# Substitutions in a minibinder against a short-chain dehydrogenase

A proline in a target loop sits at the heart of this site, cradled by the second and third helices of an 82-residue minibinder. The target is an alphaproteobacterial NAD(P)-dependent dehydrogenase of the short-subunit alcohol dehydrogenase family.

Target sequence: MHDPLSVPPGRVVIVTGGTRGLGRVIAETFLRARCTVAICGRHAPEALPSANGQVASFHPCDIRQADQARAFVDAVAERHGRLDIVINNAGGSPQADAATASPRFSEAIVALNLLAPLHVAQAANRIMAEQAEGGTIINITSIAAKRASPGTAVYAAAKAGLLSLTRSLAQEWGPKVRVNAITVGLVETEQSELTYGSAATRDAIAASLPLGRMGNGGDVAAAALYLASAGAAYVSGADLAVDGGGERPLFLEIVKQHRRDCAN

Starting binder: SEEEVTDEELDEVRELFREAIKILRDMLKKGDFVNANKIYLELLEIFSEVIKRAKNSDKEKVEELKDLFDQIFEIIMEIYYN

Modelled complex:
């Protein structure tokens, strides 16, 4: 008898972009849950994710190339005899000015953030559809998919497309494969200065969120564990926000600040 | 709204971008992502301003500049690609 709110030991998990940041924490979390974890990236990390005496396998792979994504997924399934869980986490974008961004820039962002998750999902579904237990696919998206994102417009469009793809594939691939998304808010990683700036700036951001802090990889990994568990067996086509309550309406914050300034 | 960019300014920016490509590649090899991104953001501002001012400029020089910035973009993608 097993706990329906946990992932059974021995499940085979793929985490794309699992070498660092959020993906690494997700990979470590599934290792702690006694899963077999495979990660991919263009370059091997200095140290592989590890927990409970288990180490993630690393597979060099450019998931933007459909043949490489398929080969990666097939190799993992062949080695372990099954594939149960896919976390489509690889993604991102530098800032760009939409007025001057080249077609090559825009194509690269769509390829990484929308098409690469599809390549991995298609390969995974071919395997999961033949398994008695099926499988589950979890797409890591962003609050940028759900509100305006000046400076990362194409990234936001790609992530919005990934939410739409999540809903459509859940219908096409059910009952055997569940497909869900986690919409990630403002999350600290070892690369937080890259995105959010100084520690003082990050503290100010944290104070602005309804839960009074930025998220972390553990927050997202816990959601991924749930969506992968038997407790989520009736959850497919869903978008689970992990965003600390989300961003506050700016005009309300401005009104509050002006009231405080006038009272002083 | 601003004055047209001169051919000399275009030549100077193209040389700046060629040097930036070398510097950014070295920084990424060393894992200095934060400073590489800071430089990238400065280059993005320069690129956006120059393109805005280059409406009547030599088309071949403008296309060379765009190609150099595409190379800068490809280098910076290493930070964001997992």
């Amino acid at each position: 008898m097993h706990d329906p709110l946990s992932v059974p030991p021995g499940r085979v998990v793929i985490v794309t972009g699992g070498t660092r940041g959020l993906g690494r924490v997700i990979a470590e979390t599934f290792l702690r849950a006694r899963c077999t974890v495979a990660i991919c990236g263009r370059h091997a990390p200095e140290a592989l994710p590890s927990a409970n005496g288990q180490v993630a396998s690393f597979h060099p792979c450019d998931i933007r190339q459909a043949d490489q994504a398929r080969a990666f997924v097939d190799a993992v399934a062949e080695r372990h005899g099954r594939l149960d869980i896919v976390i489509n986490n690889a993604g991102g974008s530098p800032q760009a000015d939409a007025a001057t961004a080249s077609p090559r820039f825009s194509e690269a962002i769509v390829a990484l953030n929308l098409l690469a998750p599809l390549h991995v999902a298609q390969a995974a579904n071919r395997i999961m559809a033949e398994q008695a237990e099926g499988g589950t696919i979890i797409n890591i998206t962003s609050i940028a998919a759900k509100r305006a994102s000046p400076g990362t417009a194409v990234y936001a469009a790609a992530k919005a497309g990934l939410l739409s793809l999540t809903r459509s594939l859940a219908q096409e691939w059910g009952p055997k494969v569940r497909v869900n998304a986690i919409t990630v808010g403002l999350v600290e990683t070892e690369q937080s200065e890259l995105t959010y700036g100084s520690a003082a700036t990050r503290d100010a951001i944290a104070a602005s969120l309804p839960l009074g802090r930025m998220g972390n990889g553990g927050d997202v990994a816990a959601a991924a564990l749930y969506l992968a568990s038997a407790g989520a067996a009736y959850v497919s086509g869903a978008d689970l926000a992990v965003d600390g309550g989300g961003e506050r309406p700016l005009f309300l914050e401005i009104v509050k600040q002006h009231r405080r300034d006038c009272a002083n | 709204s601003e004055e047209e960019v001169t051919d000399e300014e275009l030549d100077e920016v193209r040389e700046l971008f060629r040097e930036a490509i070398k510097i950014l590649r070295d920084m990424l090899k060393k894992g200095d992502f934060v400073n590489a991104n800071k430089i990238y953001l400065e280059l993005l501002e320069i690129f956006s301003e120059v393109i805005k001012r280059a409406k009547n400029s030599d088309k071949e020089k403008v296309e060379e500049l765009k190609d150099l910035f595409d190379q800068i973009f490809e280098i910076i993608m290493e930070i964001y690609y997992n």

Nothing here is assayed; every structure and effect on binding is a model's prediction. Each variant alters the baseline, the best binder so far, which changes only when a variant improves on it.

## Asparagine 37 to tyrosine

Problem: Is changing asparagine 37 to tyrosine likely to hurt the interaction?

Solution: No, it is predicted to help. In helix 2, Asn37 touches only target Leu194. Tyrosine keeps that contact, reaches target Pro94 and hydrogen-bonds to the Gln95 backbone, while binder Asn82 meets target Arg20. A ring with a polar tip plausibly suits this mix of nonpolar surface and exposed backbone. This variant becomes the baseline.

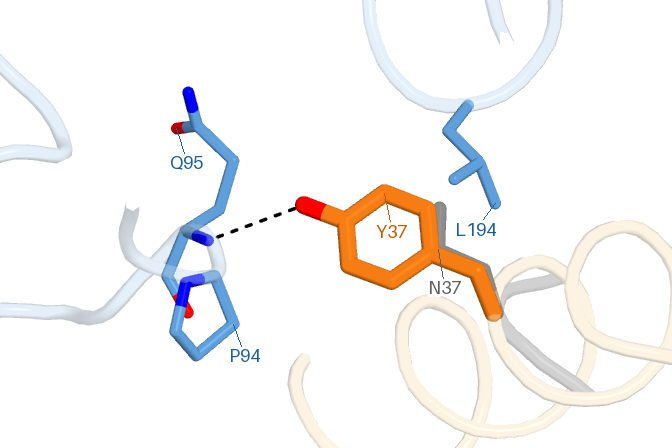
Asparagine 37 (old side chain, gray) to tyrosine (new, orange), with target Pro94, Gln95 and Leu194 in blue. Here and below, any dashes link polar atoms that lie close in one sampled model; some don't hold up in repeat predictions, and the text doesn't count them.

## Lysine 38 to asparagine

Problem: Does changing lysine 38 to asparagine impair binding?

Solution: No, predicted binding is left intact. This helix 2 position loses its salt bridge to target Glu193, suggesting that the pair contributes little.

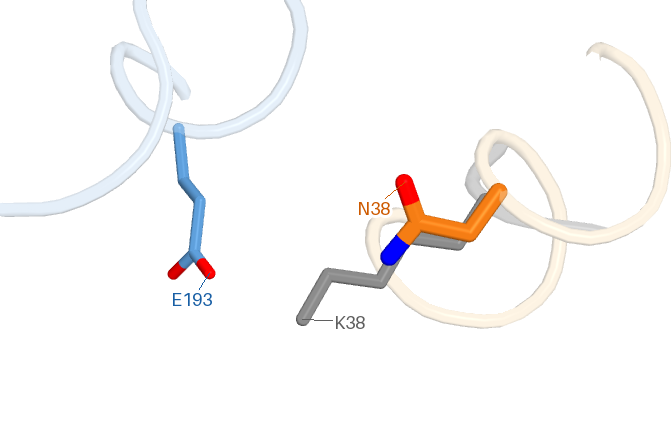
Lysine 38 to asparagine, with target Glu193.

## Phenylalanine 33 to isoleucine

Problem: Is binding lower or higher after changing phenylalanine 33 to isoleucine?

Solution: Neither; it is computed to be essentially the same. The helix 2 side chain trades target Arg20 for Leu194, and binder Lys52 gains a salt bridge to target Asp97. One packing contact may simply replace another.

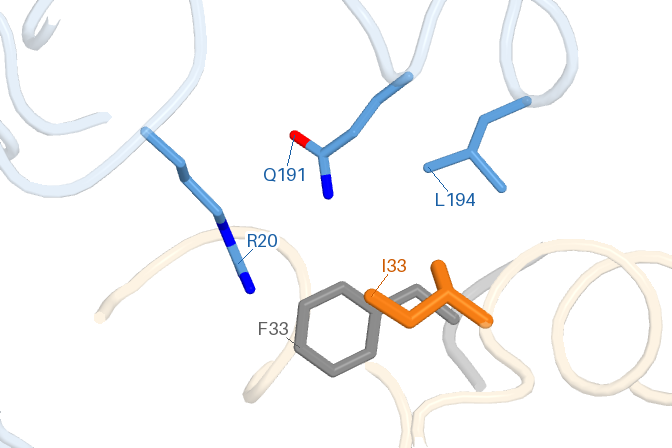
Phenylalanine 33 to isoleucine, with target Arg20, Gln191 and Leu194.

## Tyrosine 81 to threonine

Problem: Does changing tyrosine 81 to threonine leave affinity intact?

Solution: Yes, predicted affinity holds. In the binder's tail, Tyr81 lies against target Arg42, Arg64 and Leu112; threonine retains only Leu112. Binder Glu78 loses its salt bridge to Arg42. Binder Asn82 leaves target Arg20 but forms hydrogen bonds with Thr19, Arg42 and His43, which may compensate.

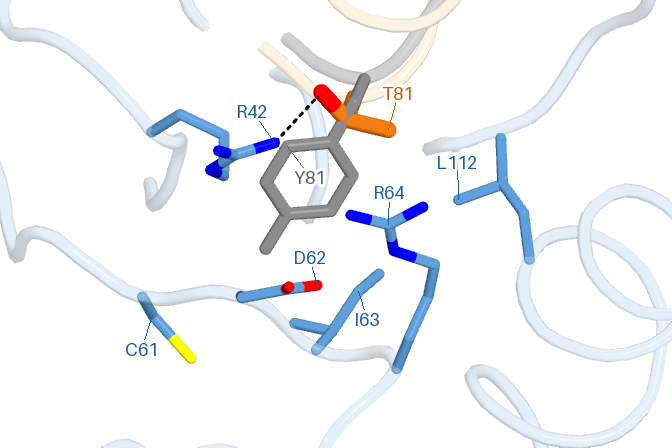
Tyrosine 81 to threonine, with target Arg42, Arg64 and Leu112.

## Glutamate 74 to aspartate

Problem: Would changing glutamate 74 to aspartate hurt the interaction?

Solution: No, it probably stays the same, according to the model. The shorter acid still reaches from helix 3 to form a salt bridge with target Arg104.

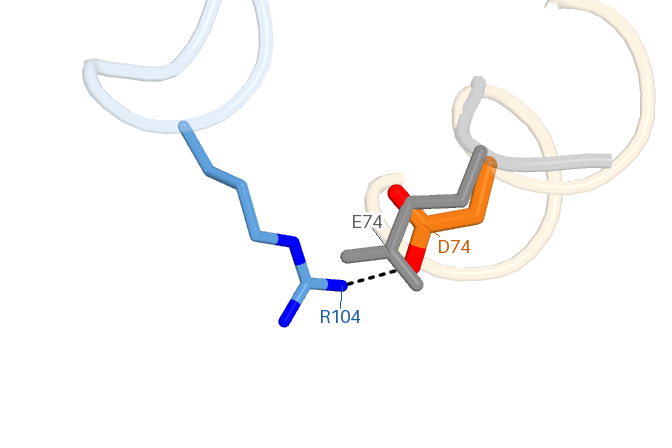
Glutamate 74 to aspartate, with target Arg104.

## Leucine 44 to serine and tyrosine 80 to phenylalanine

Problem: Does changing leucine 44 to serine and tyrosine 80 to phenylalanine impair binding?

Solution: No, predicted binding improves. In helix 2, serine only grazes target Gln95 and Ala96, where leucine rested. In helix 3, Phe80 keeps tyrosine's contacts with target Gly92, Ser93 and Pro94 and adds Leu194.

Binder Lys52 gains target Asp97 and Thr100, and binder Glu78 hydrogen-bonds through its backbone to target Arg20, which binder Phe33 leaves. Less bulk may let the helices settle against the target, but neither substitution can be credited separately. Both enter the baseline.

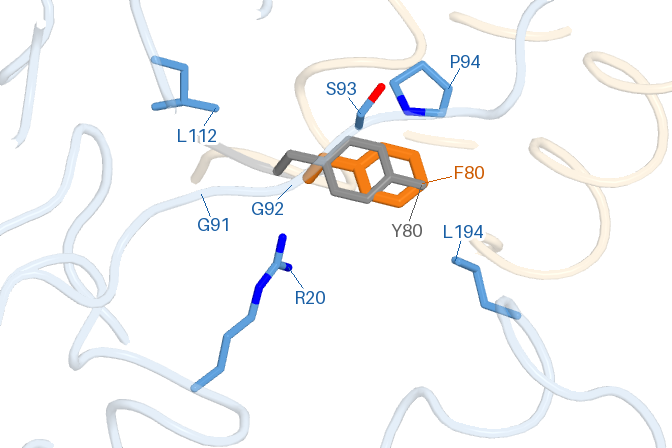
Tyrosine 80 to phenylalanine, with target Gly92, Ser93, Pro94 and Leu194.

## Valine 5 to alanine

Problem: Does binding fall or rise after changing valine 5 to alanine?

Solution: Neither, by prediction. Position 5 lies in the binder's opening loop and makes no lasting target contact with either side chain.

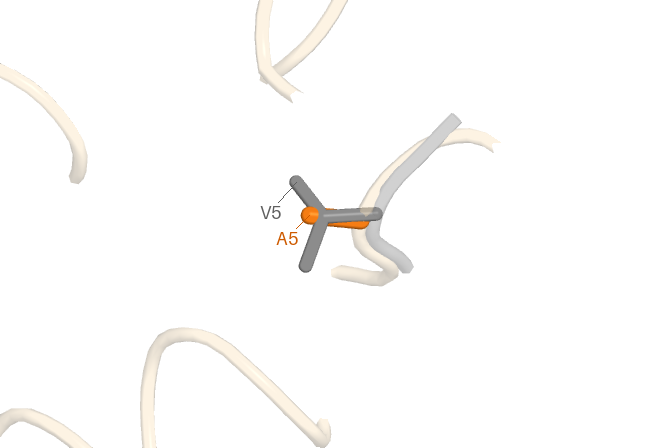
Valine 5 to alanine, with no target residue near enough to draw.

## Glutamate 4 to proline and tyrosine 81 to isoleucine

Problem: Is affinity intact after changing glutamate 4 to proline and tyrosine 81 to isoleucine?

Solution: No, predicted affinity drops. Position 4 stays off the interface. In the current baseline, Tyr81 contacts target Arg42, Ile63, Arg64, Ala90 and Leu112, and hydrogen-bonds to Arg42, Asp62 and the Ile63 backbone. Isoleucine keeps only packing against the arginines, and binder Glu78 and Asn82 lose hydrogen bonds to target His43. These losses could explain the drop, though the substitutions are not separated.

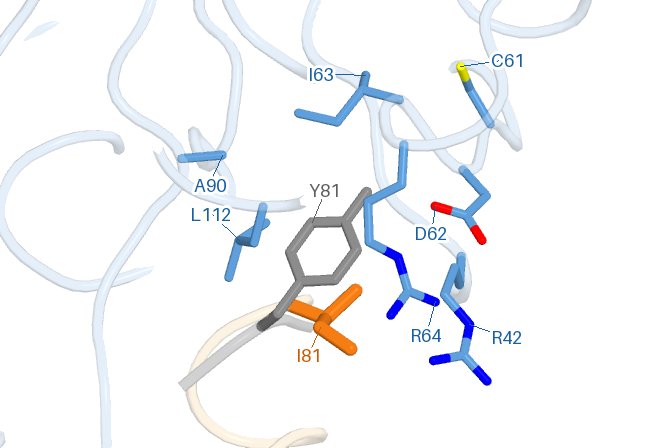
Tyrosine 81 to isoleucine, with target Arg42, Asp62, Ile63 and Arg64.

## Tyrosine 81 to valine

Problem: Is changing tyrosine 81 to valine likely to hurt the interaction?

Solution: Yes, the model says it does. Valine touches target Arg42, Arg64 and Leu112 but loses Ile63, Ala90 and tyrosine's hydrogen bonds. Binder Asn82 also leaves target His43. Threonine's earlier tolerance may reflect a baseline in which Tyr81 was less engaged, along with that variant's new Asn82 bonds.

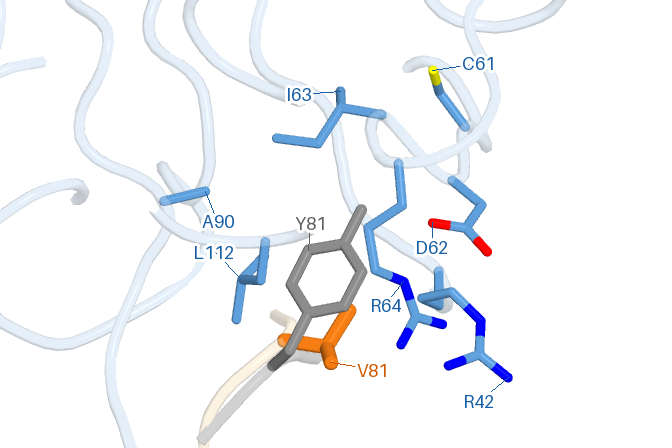
Tyrosine 81 to valine, with target Arg42, Ile63, Arg64 and Leu112.

## Lysine 52 to proline and phenylalanine 80 to alanine

Problem: Does changing lysine 52 to proline and phenylalanine 80 to alanine impair binding?

Solution: Yes, predicted binding is severely impaired. Proline gives up target Asp97 and Thr100 and may distort helix 2. Alanine gains a backbone hydrogen bond to target Arg20 but abandons Gly92, Ser93, Pro94 and Leu194. Binder Tyr81 also loses target Ile63. Either substitution, or both, could be responsible.

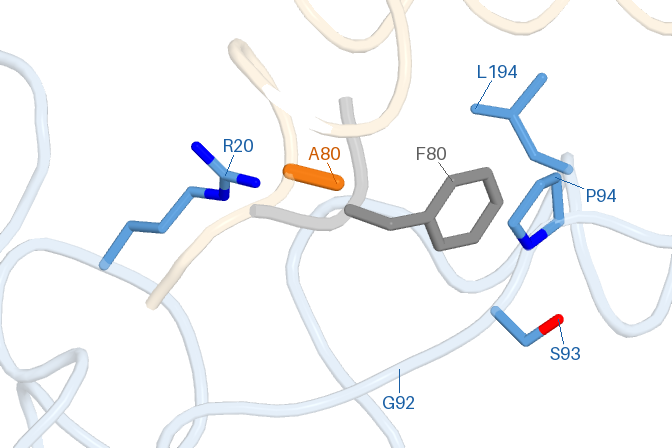
Phenylalanine 80 to alanine, with target Arg20, Gly92, Ser93, Pro94 and Leu194.

## Methionine 27 to leucine

Problem: Is binding lower or higher after changing methionine 27 to leucine?

Solution: Neither; the prediction is essentially unchanged. Both are hydrophobic, and neither steadily touches the target from helix 1.

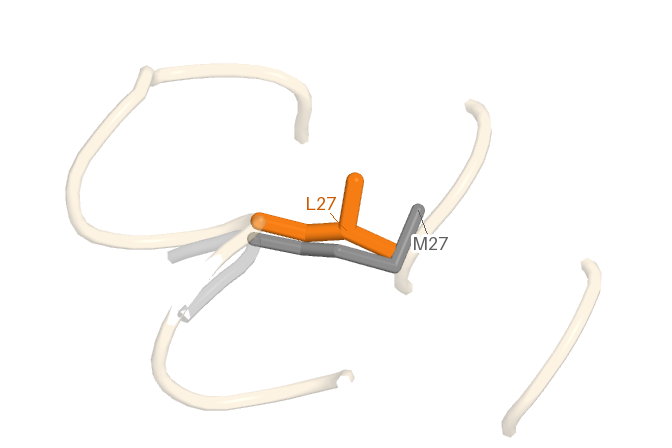
Methionine 27 to leucine, with no target residue near enough to draw.

## Tyrosine 81 to aspartate

Problem: Does changing tyrosine 81 to aspartate leave affinity intact?

Solution: No, computed affinity drops. Aspartate forms salt bridges with target Arg42 and Arg64, but sits near the like-charged Asp62 and loses Ile63 and Ala90. Binder Glu78 also loses its own bridge to Arg42. Charge pairing apparently cannot replace the ring's fit and hydrogen bonds.

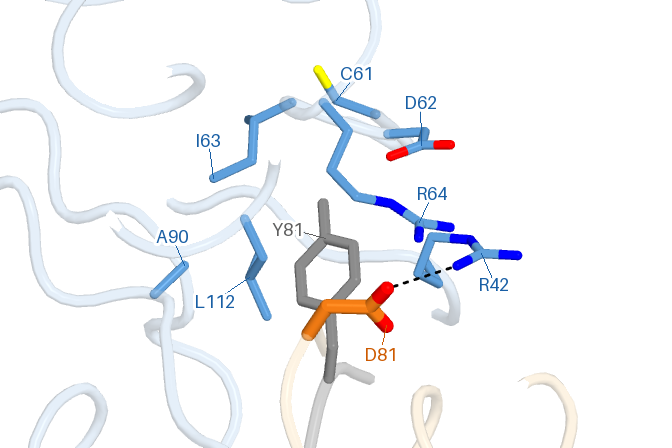
Tyrosine 81 to aspartate, with target Arg42, Asp62 and Arg64.

## Valine 5 to alanine and tyrosine 81 to isoleucine

Problem: Would changing valine 5 to alanine and tyrosine 81 to isoleucine hurt the interaction?

Solution: Yes, it is predicted to suffer. Ile81 again touches only target Arg42 and Arg64, and neighboring hydrogen bonds to target His43 vanish. Since Ala5 is neutral alone, isoleucine is the likely cause.

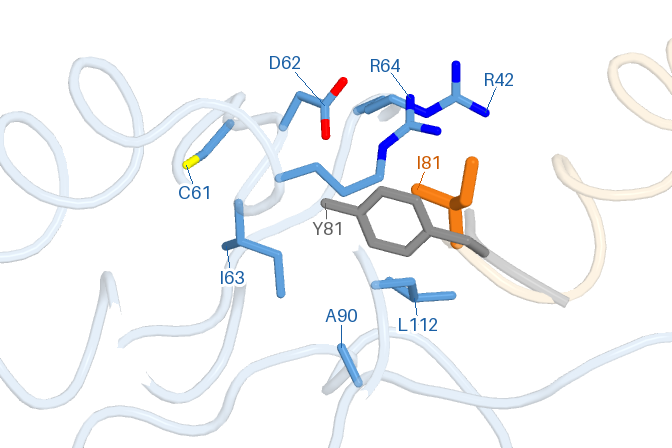
Tyrosine 81 to isoleucine, with target Arg42, Arg64, Ala90 and Leu112.

## Arginine 25 to lysine and tyrosine 81 to isoleucine

Problem: Does changing arginine 25 to lysine and tyrosine 81 to isoleucine impair binding?

Solution: Yes, modelled binding is impaired. Position 25, in helix 1, keeps its charge and stays clear of the target. Ile81 repeats its earlier losses, suggesting a shared cause.

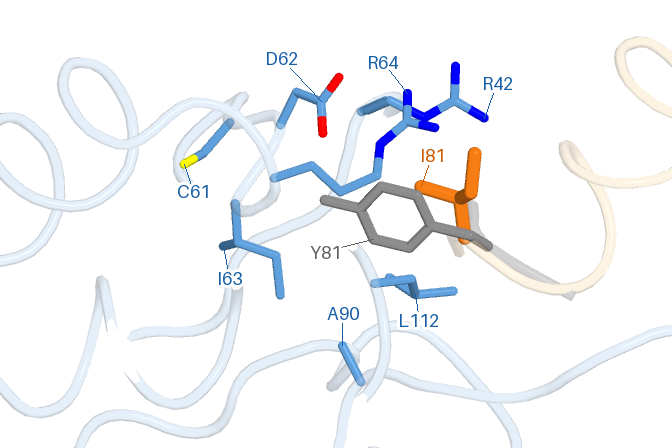
Tyrosine 81 to isoleucine, with target Arg42, Asp62, Ile63 and Arg64.

## Serine 48 to leucine

Problem: Is binding lower or higher after changing serine 48 to leucine?

Solution: Much lower, the model predicts. In helix 2, Ser48 hydrogen-bonds to target Asp97. Leucine touches Asp97 and Thr100 but cannot make that bond. Binder Ile51 and Lys52 lose Thr100, and Lys52 loses its Asp97 salt bridge. The greasy bulk probably crowds a tight, polar junction.

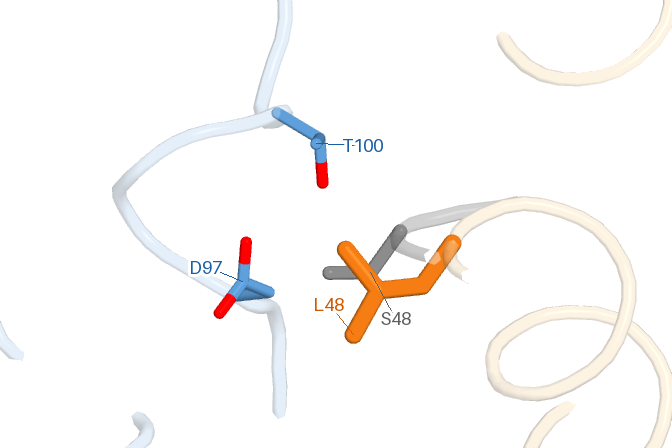
Serine 48 to leucine, with target Asp97 and Thr100.

## Phenylalanine 69 to methionine

Problem: Does changing phenylalanine 69 to methionine leave affinity intact?

Solution: Yes, affinity is expected to hold. Neither side chain engages the target from helix 3. Binder Tyr81 gains a hydrogen bond to the target's Cys61 backbone, without evident benefit.

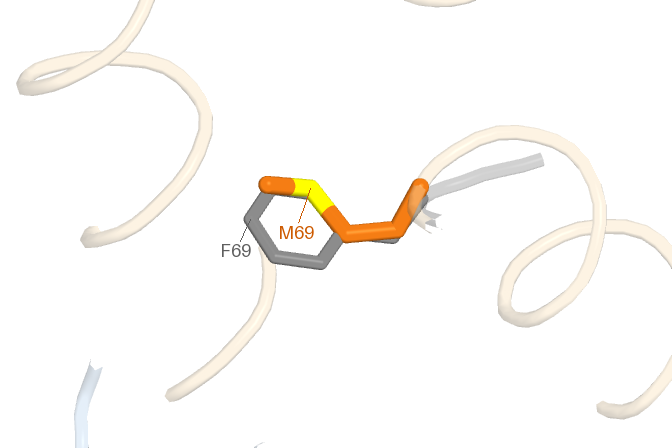
Phenylalanine 69 to methionine, with no target residue near enough to draw.

## The resulting binder

The best design carries asparagine 37 to tyrosine, leucine 44 to serine and tyrosine 80 to phenylalanine. It is predicted to bind far better than the start, with a confidently modelled interface.

Final binder: SEEEVTDEELDEVRELFREAIKILRDMLKKGDFVNAYKIYLELSEIFSEVIKRAKNSDKEKVEELKDLFDQIFEIIMEIFYN

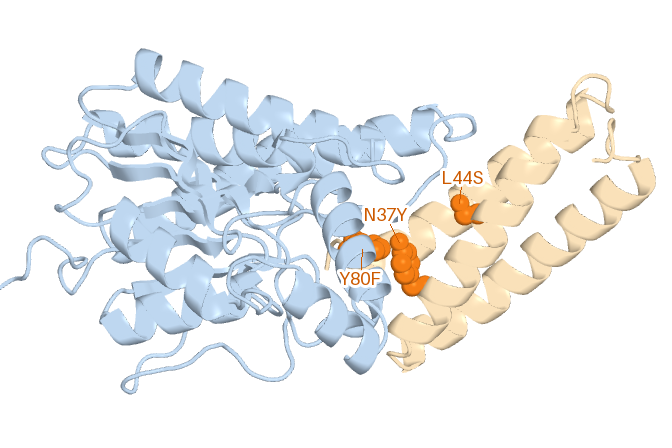
The final complex, with the target pale blue, the binder pale orange and the changed side chains as orange spheres.

## What this target wants

The predictions favor aromatic and aliphatic side chains around target Pro94: binder Tyr37, Tyr40, Phe73, Ile76, Met77 and Phe80. Of these, only positions 37 and 80 are varied here. Tyrosine at 37 supplies both packing and a backbone hydrogen bond, while Phe80 is favored in combination with a small Ser44.

The models also prefer a small hydrogen-bonding residue at binder position 48, facing target Asp97 alongside binder Lys52. At position 81 they favor tyrosine, whose ring and hydroxyl suit the pocket around target Arg42, Asp62 and Ile63. Either acid at position 74 serves target Arg104, and the salt bridge from binder Lys38 appears dispensable.

The predictions argue against nonpolar bulk at 48, against proline at 52 combined with alanine at 80, and against short aliphatic or acidic side chains at 81 once tyrosine is fully seated there.